# Reading a nanobody against a transposase domain, one change at a time

The target is a bacterial Transposase IS200-like domain-containing protein, and the binder is a nanobody; each chain is numbered straight through from its first residue.

Target sequence: MSHTYAQNMIHVVFSTKDRRKSISLEFQPKMWAYSAAICKKQGIFVHAVGGMEDHVHFLIQVPPTMALAKAVLAIKSNSSRWANEEGHTFAWQQGCAPFSVSASIVPAVVRYIRDQKAHHRKMSFDEEFLVLLKKHGIEFDPNFVFG

Starting nanobody: QVQLVESGGGLVQAGDSLRLSCAASGRSSSYYLMGWFRQALGKEREFVAVIALSSDVAYYTDSVKGRFTISRDNAKNTVYLQMNSLKPEDTAVYYCARGRVDFRYSISSEEGYPYWGQGTQVTVSS

Modelled complex:
């Protein structure tokens, strides 16, 4: 076992295929809980998971030996398969947006992810995403597309 | 179906200002981004600016920051591009586009915008 001081704190966002409202309010707790269980089984520490009917946020700590793309793929493929086995017609949209998070703002990001319903009473996901891009100072570059 | 019609293009001198308008019609409950792209003669179409229709949150390509402002008037279903301190390199056909976040593509990529106007010519003489 390697000993490391590295922390890869990533706020990852992705959506349902075609932004369909496939994650009903009733289904959300099960989807979030199952996705957290996938993370645990893969050695990915999840600080928070939450979202809306058409998108999800994760704050995760990826092991130093695991590529971020592998972590996202594991979450997406396993949760999509499980959702369909549970009788939902479900698929994730290809791609995701990862944002690096410093340890000092983790509590704020956790609260943000947990408060998604309140956040989206008046704000669309598209507005939320533009805000995230501005907060992280991202020059928009196609390197966001994977997963 | 969403239809977009640009207007306000024209011939101006360097240093002048111009305001483009994009009037939207039709129904869209899923497409909350309105943007501007431009295509100079012999070049690929490039991103200029985008605004979220639920607020005034906007994002700009670097070459227009501080000079161009995108804004909206939801009562008129219209998005504006105020272009100040125009330069000859701003000469292009300007297209309004409507789309949404699609993680296959960056928000600066045409592929995220299924609806387009016909374009309006802006020519900036030196």
């Amino acid at each position: 076992m390697s000993h490391t001081y590295a922390q890869n704190m990533i706020h990852v966002v992705f959506s349902t295929k075609d932004r369909r409202k496939s994650i009903s309010l009733e289904f959300q707790p099960k989807m979030w809980a199952y996705s957290a269980a996938i993370c645990k089984k893969q050695g990915i520490f999840v600080h928070a998971v939450g979202g809306m009917e058409d998108h999800v946020h994760f704050l995760i700590q990826v092991p130093p030996t695991m590529a971020l793309a592998k972590a996202v793929l594991a979450i997406k493929s396993n949760s999509s398969r499980w959702a369909n086995e549970e009788g939902h017609t479900f698929a994730w949209q290809q791609g995701c947006a990862p944002f690096s998070v410093s340890a000092s703002i983790v509590p704020a990001v956790v609260r943000y992810i947990r408060d998604q319903k309140a956040h989206h009473r008046k704000m669309s996901f598209d507005e939320e995403f533009l805000v995230l891009l501005k907060k992280h100072g991202i020059e928009f570059d196609p390197n966001f597309v994977f997963g | 179906q969403v239809q977009l019609v640009e207007s306000g293009g024209g011939l101006v001198q360097a240093g002048d200002s111009l305001r483009l308008s994009c009037a939207a019609s039709g129904r869209s409950s899923s497409y909350y981004l309105m943007g501007w792209f431009r295509q100079a003669l012999g070049k690929e179409r490039e991103f200029v600016a985008v605004i979220a229709l639920s607020s005034d949150v906007a994002y700009y390509t670097d070459s227009v920051k501080g000079r161009f402002t995108i804004s909206r008037d939801n009562a008129k279903n219209t998005v504006y591009l105020q272009m100040n301190s125009l330069k000859p390199e701003d000469t292009a056909v300007y297209y309004c586009a409507r789309g949404r976040v699609d993680f296959r593509y960056s928000i600066s990529s045409e592929e995220g915008y299924p609806y387009w106007g016909q374009g309006t010519q802006v020519t900036v003489s030196s």

Every structure and binding outcome below comes from computation, not from an experiment.

## S30G/Y32N

Two changes fall in the nanobody's CDR1. S30 has no steady contact with the target, while Y32 lies against the target's S124 and D126. What happens if S30 becomes glycine and Y32 becomes asparagine?

The pair is expected to be a stronger binder than the start, and both changes are carried forward. N32 still touches S124 and D126, and now hydrogen-bonds to D126 through both its side chain and its backbone. A small polar side chain probably suits this acidic spot, though G30 arrived with it and may contribute.

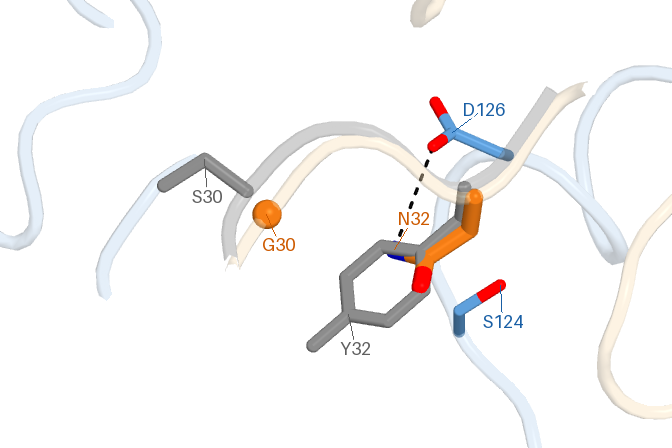
The S30G/Y32N changes near target residues S124 and D126, with the old side chains gray, the new ones orange and the target's residues blue. The close-ups each come from a single predicted structure, whose polar contacts are dashed; the description keeps to bonds found in a majority of the models.

## V101P/D102L

In CDR3, V101 makes backbone hydrogen bonds to the target's R19 and D126 and rests on F125, D126 and F129. Its neighbor D102 only grazes Q93. Could proline at 101 and leucine at 102 do the same work?

This step is predicted to be very damaging, so the running best stays as it was. The model gives no reliable placement, leaving no new contacts to read. Proline's rigid ring may disturb a stretch that relies on backbone hydrogen bonds, but D102L cannot be ruled out as a cause.

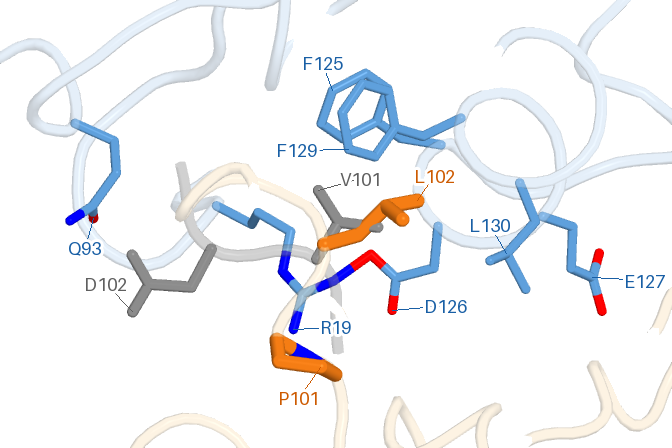
The V101P/D102L changes near target residues R19, F125, D126 and F129.

## A52L/R104T

A52 in CDR2 sits against the target's E127, and R104 in CDR3 lightly touches Q93, Q94 and V145. Would a larger nonpolar residue at 52 and a shorter polar one at 104 help?

Computed binding goes down sharply, and neither change is kept. L52 still meets E127 and T104 hydrogen-bonds to the target's R19, but the whole pose shifts. N32 loses its contacts with S124 and D126, gaining a hydrogen bond to E127 instead. Leucine's extra bulk may be part of the trouble; the pairing hides its share.

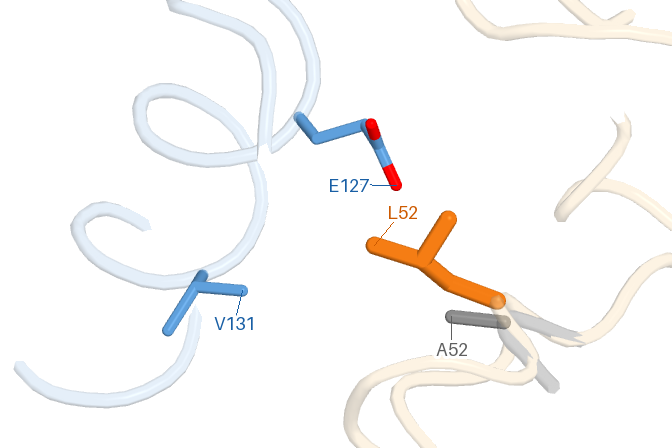
The A52L change near target residues E127 and V131, with the old binder laid onto the new pose.

## N32S/R100P

N32 now holds D126 with side-chain and backbone hydrogen bonds. R100, in CDR3, hydrogen-bonds through its side chain to the backbone of D18 and lies along the target's R19. Can serine and proline replace them?

The double change comes out far behind in the prediction, and N32 and R100 remain. No trustworthy pose emerges, so the new contacts are unknown. Proline cannot supply the hydrogen-bonding side chain that arginine had, which may explain some of the loss, while the effect of N32S alone stays open.

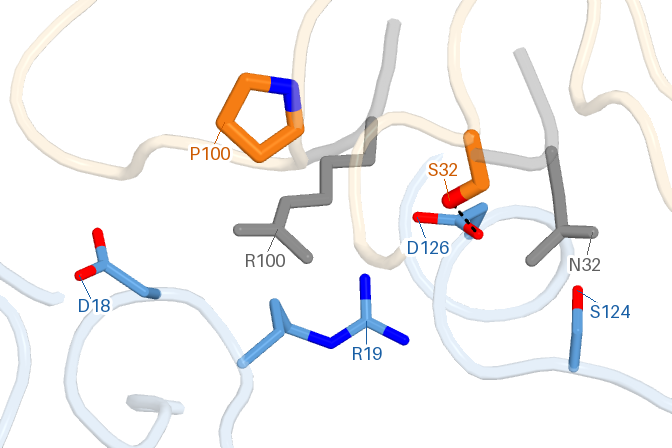
The N32S/R100P changes near target residues D18, R19, S124 and D126.

## S106V

S106, in CDR3, hydrogen-bonds to the target's D141 and packs against it. Valine is similar in size but has no polar group. Does that matter here?

On its own, S106V is a poorer predicted binder, so serine stays. V106 leaves D141 and rests on F140, and N32 no longer packs on S124. The likely reason is polarity: valine's side chain cannot hydrogen-bond to an acidic partner.

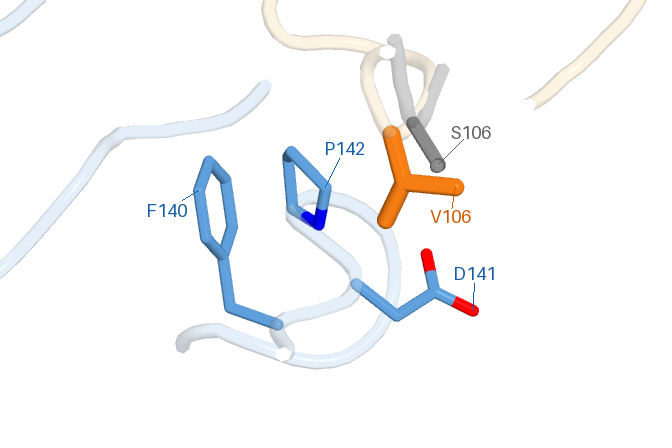
The S106V change near target residues F140, D141 and P142.

## S54T

S54, in CDR2, hydrogen-bonds to the target's E127. Threonine keeps the hydroxyl and adds a methyl group. Is the extra bulk worth anything?

Computed binding is about level with the running best, and the change is not adopted. T54 keeps the hydrogen bond and also packs on E127, while Y59 loses a hydrogen bond to the backbone of E139. Because both side chains carry a hydroxyl, a near-equal result is reasonable.

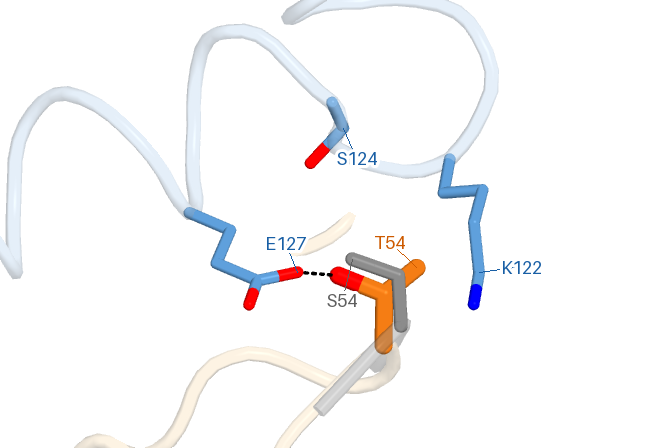
The S54T change near target residues K122, S124 and E127.

## A52R/S55R

A52 and S55 both lie against E127, and S55 also hydrogen-bonds to it. Arginine is positively charged and E127 is negative. Should two arginines be welcome?

They are predicted to be highly damaging, and A52 and S55 are retained. The model cannot place this variant with confidence, so no salt bridge can be claimed. Two long side chains in place of two small ones may simply need more room than this surface offers, whatever the charge match.

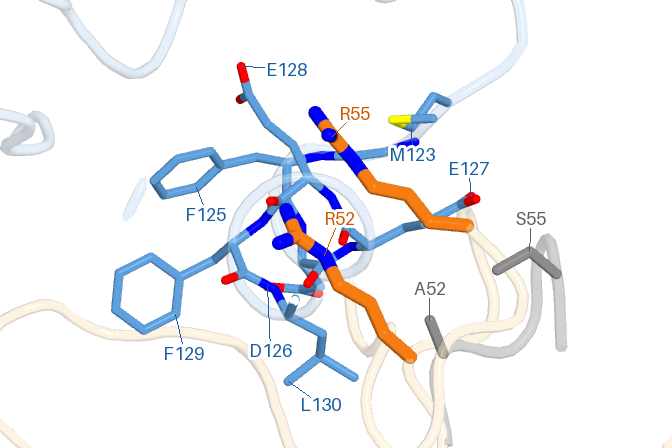
The A52R/S55R changes near target residues S124, D126, E127 and L130, with the variant laid onto the earlier design's pose.

## I51F/V101Y

I51, in CDR2, scarcely reaches the target's L130. V101 still combines backbone hydrogen bonds to R19 and D126 with packing on F125, D126 and F129. What would two aromatic rings do?

The pair is expected to be a much weaker binder, and the running best is unchanged. F51 gains nothing notable. Y101 keeps both backbone hydrogen bonds and its contact with F129, but no longer packs on F125 or D126, and Y59 loses a hydrogen bond to E139's backbone. Tyrosine may be too large for valine's place, although I51F could share the blame.

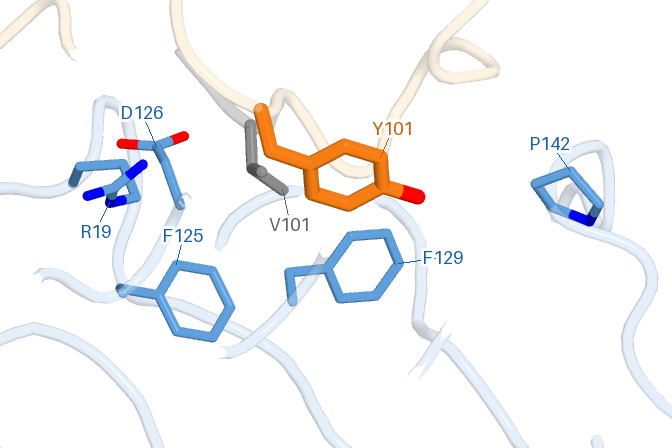
The V101Y change near target residues R19, F125, D126 and F129.

## S54H/F103L

S54 hydrogen-bonds to E127. F103, in CDR3, spreads over V13, F14, S15, G95, C96, A97, F125, F129 and F144. What if histidine takes position 54 and the smaller leucine takes 103?

This step is a better predicted binder, and both changes join the running best. Yet L103 packs only on F14 and F129, H54 just brushes E127, and N32 loses its packing on S124. The one gain is a backbone-to-backbone hydrogen bond between R104 and Q94. These contacts do not explain the improvement, nor show which change earned it.

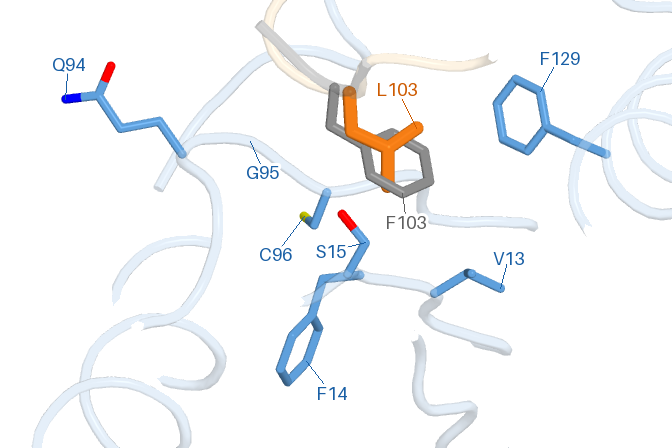
The F103L change near target residues V13, F14, S15, G95, C96 and F129.

## Y59K/L103Y

Y59, in CDR2, packs on L133, I138 and E139, and its side chain hydrogen-bonds to the backbone of I138. L103 rests on F14 and F129. Can lysine stand in for the first, and tyrosine for the second?

Computed binding falls a long way, so Y59 and L103 stay. Again there is no dependable pose to inspect. Lysine lacks the aromatic ring that Y59 offers its nonpolar neighbors, and tyrosine is bulkier than leucine; either could contribute.

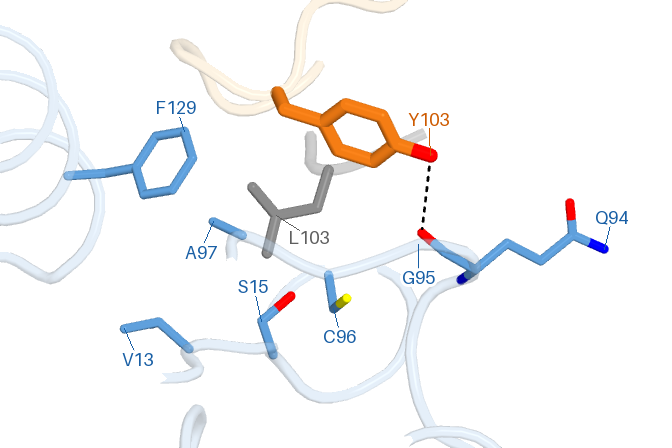
The L103Y change near target residues V13, S15, G95, C96, A97 and F129.

## L53R

L53, in CDR2, hardly touches the target's E127. With an acidic residue so close, what does arginine bring?

L53R comes out ahead in the prediction and is carried forward. As the only change, it can take the credit. R53 hydrogen-bonds to E127 through its backbone, while R100 is no longer close to the like-charged R19 of the target and R104 loses its backbone bond with Q94. A positive charge near E127 is probably favorable, even though the model shows no side-chain bond.

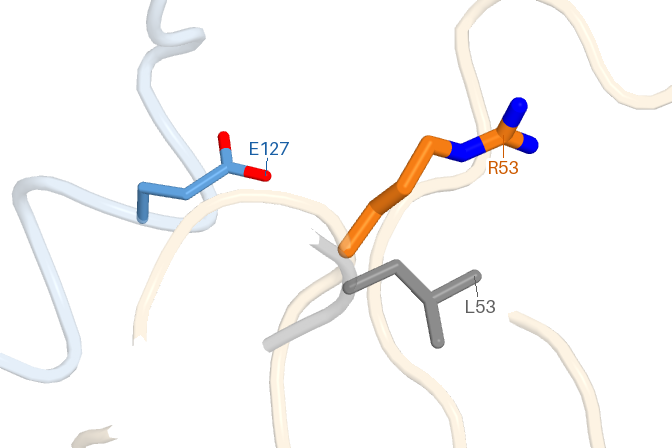
The L53R change near target residue E127.

## H54S/L103P

H54 now packs on E127 and makes a backbone hydrogen bond to it. L103 reaches F14, G95, C96, F125 and F129. Would serine at 54, with proline at 103, serve as well?

This combination is a far poorer predicted binder and is set aside. S54 keeps the backbone bond and adds one from its side chain, but R53 loses its own bond to E127. P103 touches S15, Q93 and G95, having left F14, F125 and F129. Losing those aromatic partners is a plausible cause, though the two changes were not separated.

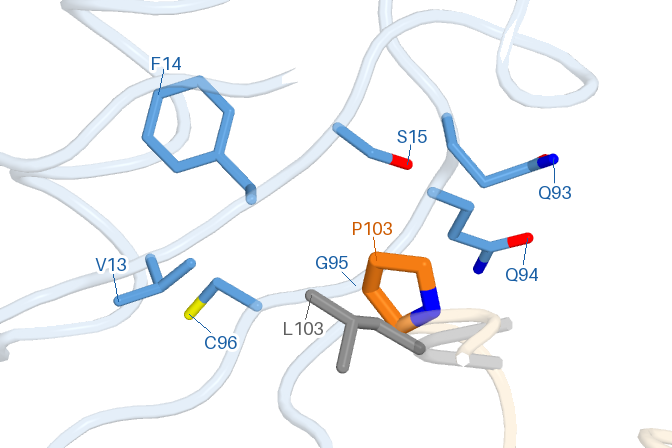
The L103P change near target residues F14, S15, Q93, G95 and C96.

## S106T

S106 hydrogen-bonds to D141. Threonine also has a hydroxyl, plus one more methyl group. Is it a fair substitute?

It is predicted to be tolerated, with essentially no change in binding, and serine is kept. T106 packs on D141 and P142 without a modelled hydrogen bond, while F47 and S108 gain contact with F140. Staying polar and close to D141 may be what spares threonine the loss seen with valine.

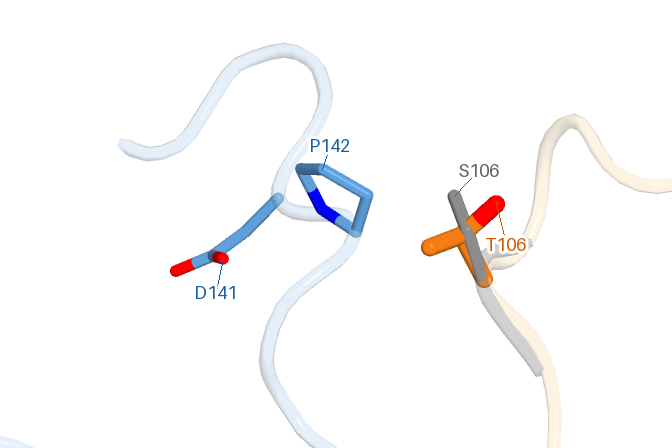
The S106T change near target residues D141 and P142.

## G99S/L103F

G99, in CDR3, barely meets D126, and L103 packs on F14, G95, C96, F125 and F129. What if G99 becomes serine and phenylalanine returns to 103?

The variant is expected to be a much weaker binder, and L103 holds its place. F103 does recover wide packing, adding V13, S15 and A97. Elsewhere, N32 loses a hydrogen bond to S124, R53 loses its backbone bond to E127, and H54 stops packing there. The larger ring may cost more nearby than it gains, but G99S could also be responsible.

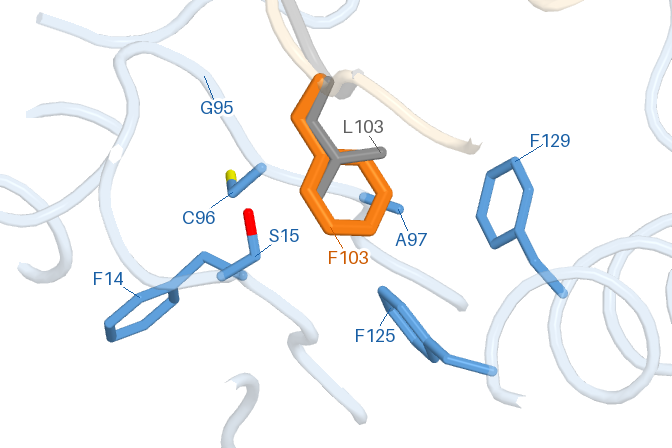
The L103F change near target residues F14, S15, G95, C96, A97, F125 and F129.

## Y59E/L103E

Y59's side chain hydrogen-bonds to the backbones of L133, K134 and I138 and packs on L133 and I138. L103 sits among F14, G95, C96, F125 and F129. Can glutamate work at both positions?

Together these changes are predicted to be severely damaging, and neither is kept. E59 touches only F140. E103 hydrogen-bonds to S15 but loses F125 and F129. Negative charge probably sits poorly beside so many nonpolar neighbors, and the new hydrogen bonds do not make up for it.

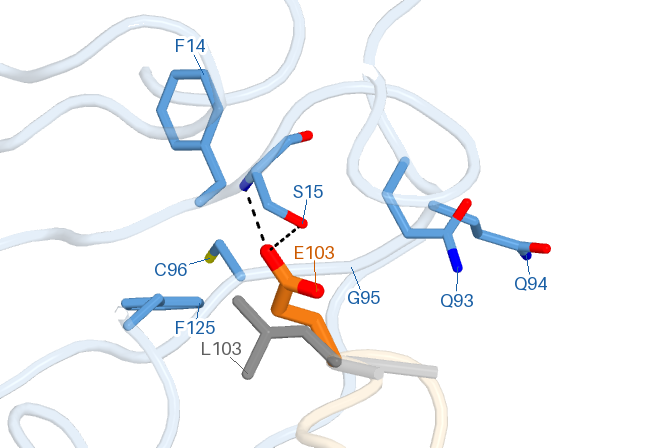
The L103E change near target residues F14, S15, Q93, G95, C96 and F125.

## V57W/R104S

V57, in CDR2, packs on L130 and K134, and R104 packs on Q93 and Q94. How do a much larger ring system at 57 and a small hydroxyl at 104 fare?

Computed binding drops heavily, leaving V57 and R104 in place. S104 hydrogen-bonds well with Q93 and Q94, but W57 trades L130 for V131, and Y59 loses its bonds to the backbones of L133 and I138. Tryptophan's size may disturb its surroundings, though the loss of arginine is not excluded.

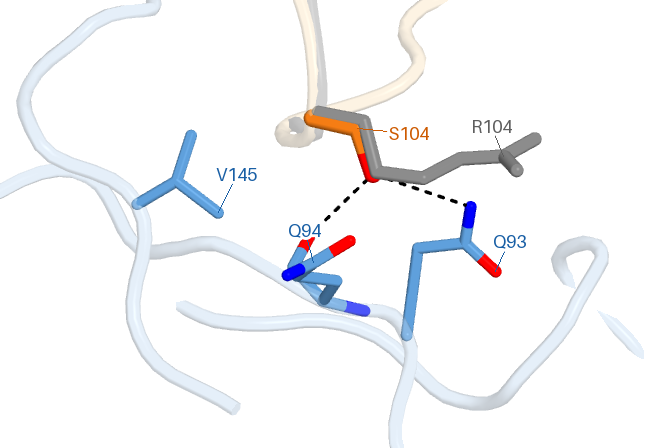
The R104S change near target residues Q93, Q94 and V145.

## I51V

I51 only grazes L130. Does trimming it to valine make a difference?

Barely any: the prediction puts the two level, and I51 is retained. V51 touches L130 just as lightly, so a small nonpolar trim has little to disturb.

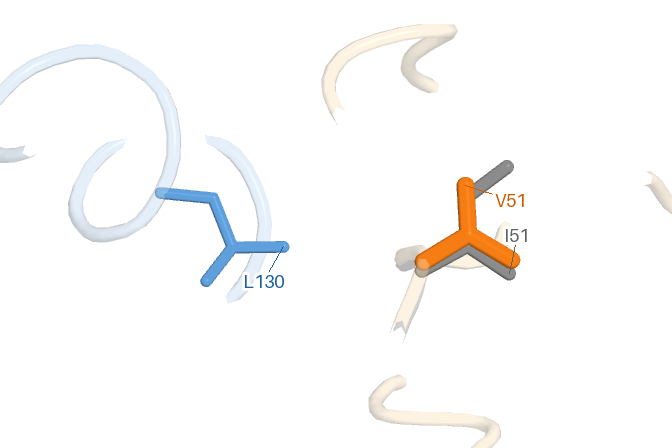
The I51V change near target residue L130.

## The complete design

The overall best is the design that followed L53R. It differs from the start by S30G, Y32N, L53R, S54H and F103L, and is predicted to be a far stronger binder.

Final nanobody: QVQLVESGGGLVQAGDSLRLSCAASGRSSGYNLMGWFRQALGKEREFVAVIARHSDVAYYTDSVKGRFTISRDNAKNTVYLQMNSLKPEDTAVYYCARGRVDLRYSISSEEGYPYWGQGTQVTVSS

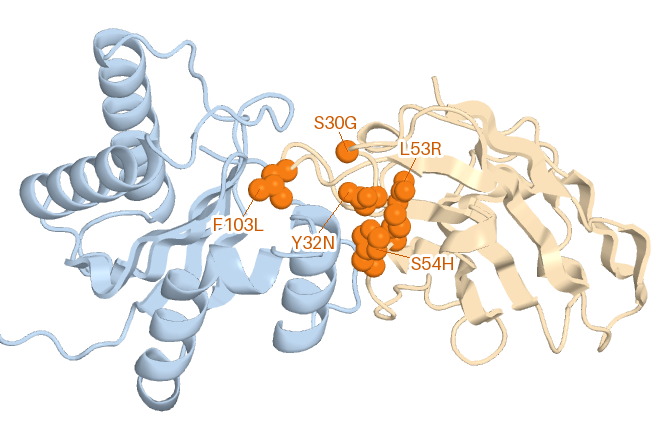
The whole final complex, with the target pale blue, the binder pale orange and the side chains that differ from the start shown as orange spheres.

## What this target wants from a binder

The predictions favor a nanobody that meets the acidic stretch around D126 and E127 with small or polar residues. N32 suits D126, and R53 is the clearest single gain beside E127. Small A52 and S55 are worth keeping, since the larger replacements tried there all came in losing pairs. Position 54 accepts serine or threonine about equally; histidine's own value is unresolved.

Position 103 faces a largely nonpolar, aromatic patch, and leucine is the best residue seen there. Phenylalanine, tyrosine, proline and glutamate all fared worse, each alongside another change. V101 is best left alone: proline and tyrosine both appeared in heavy losses. Y59 suits L133 and I138, and neither charged replacement succeeded.

At the edge, position 106 wants a small residue with a hydroxyl near D141; valine's loss there is a clean result. V57, R100 and R104 also look worth preserving, though only paired changes tested them. The predictions advise against extra bulk in CDR2, charge at 103 and proline in CDR3, and they show that more contacts at one position need not mean better predicted binding overall.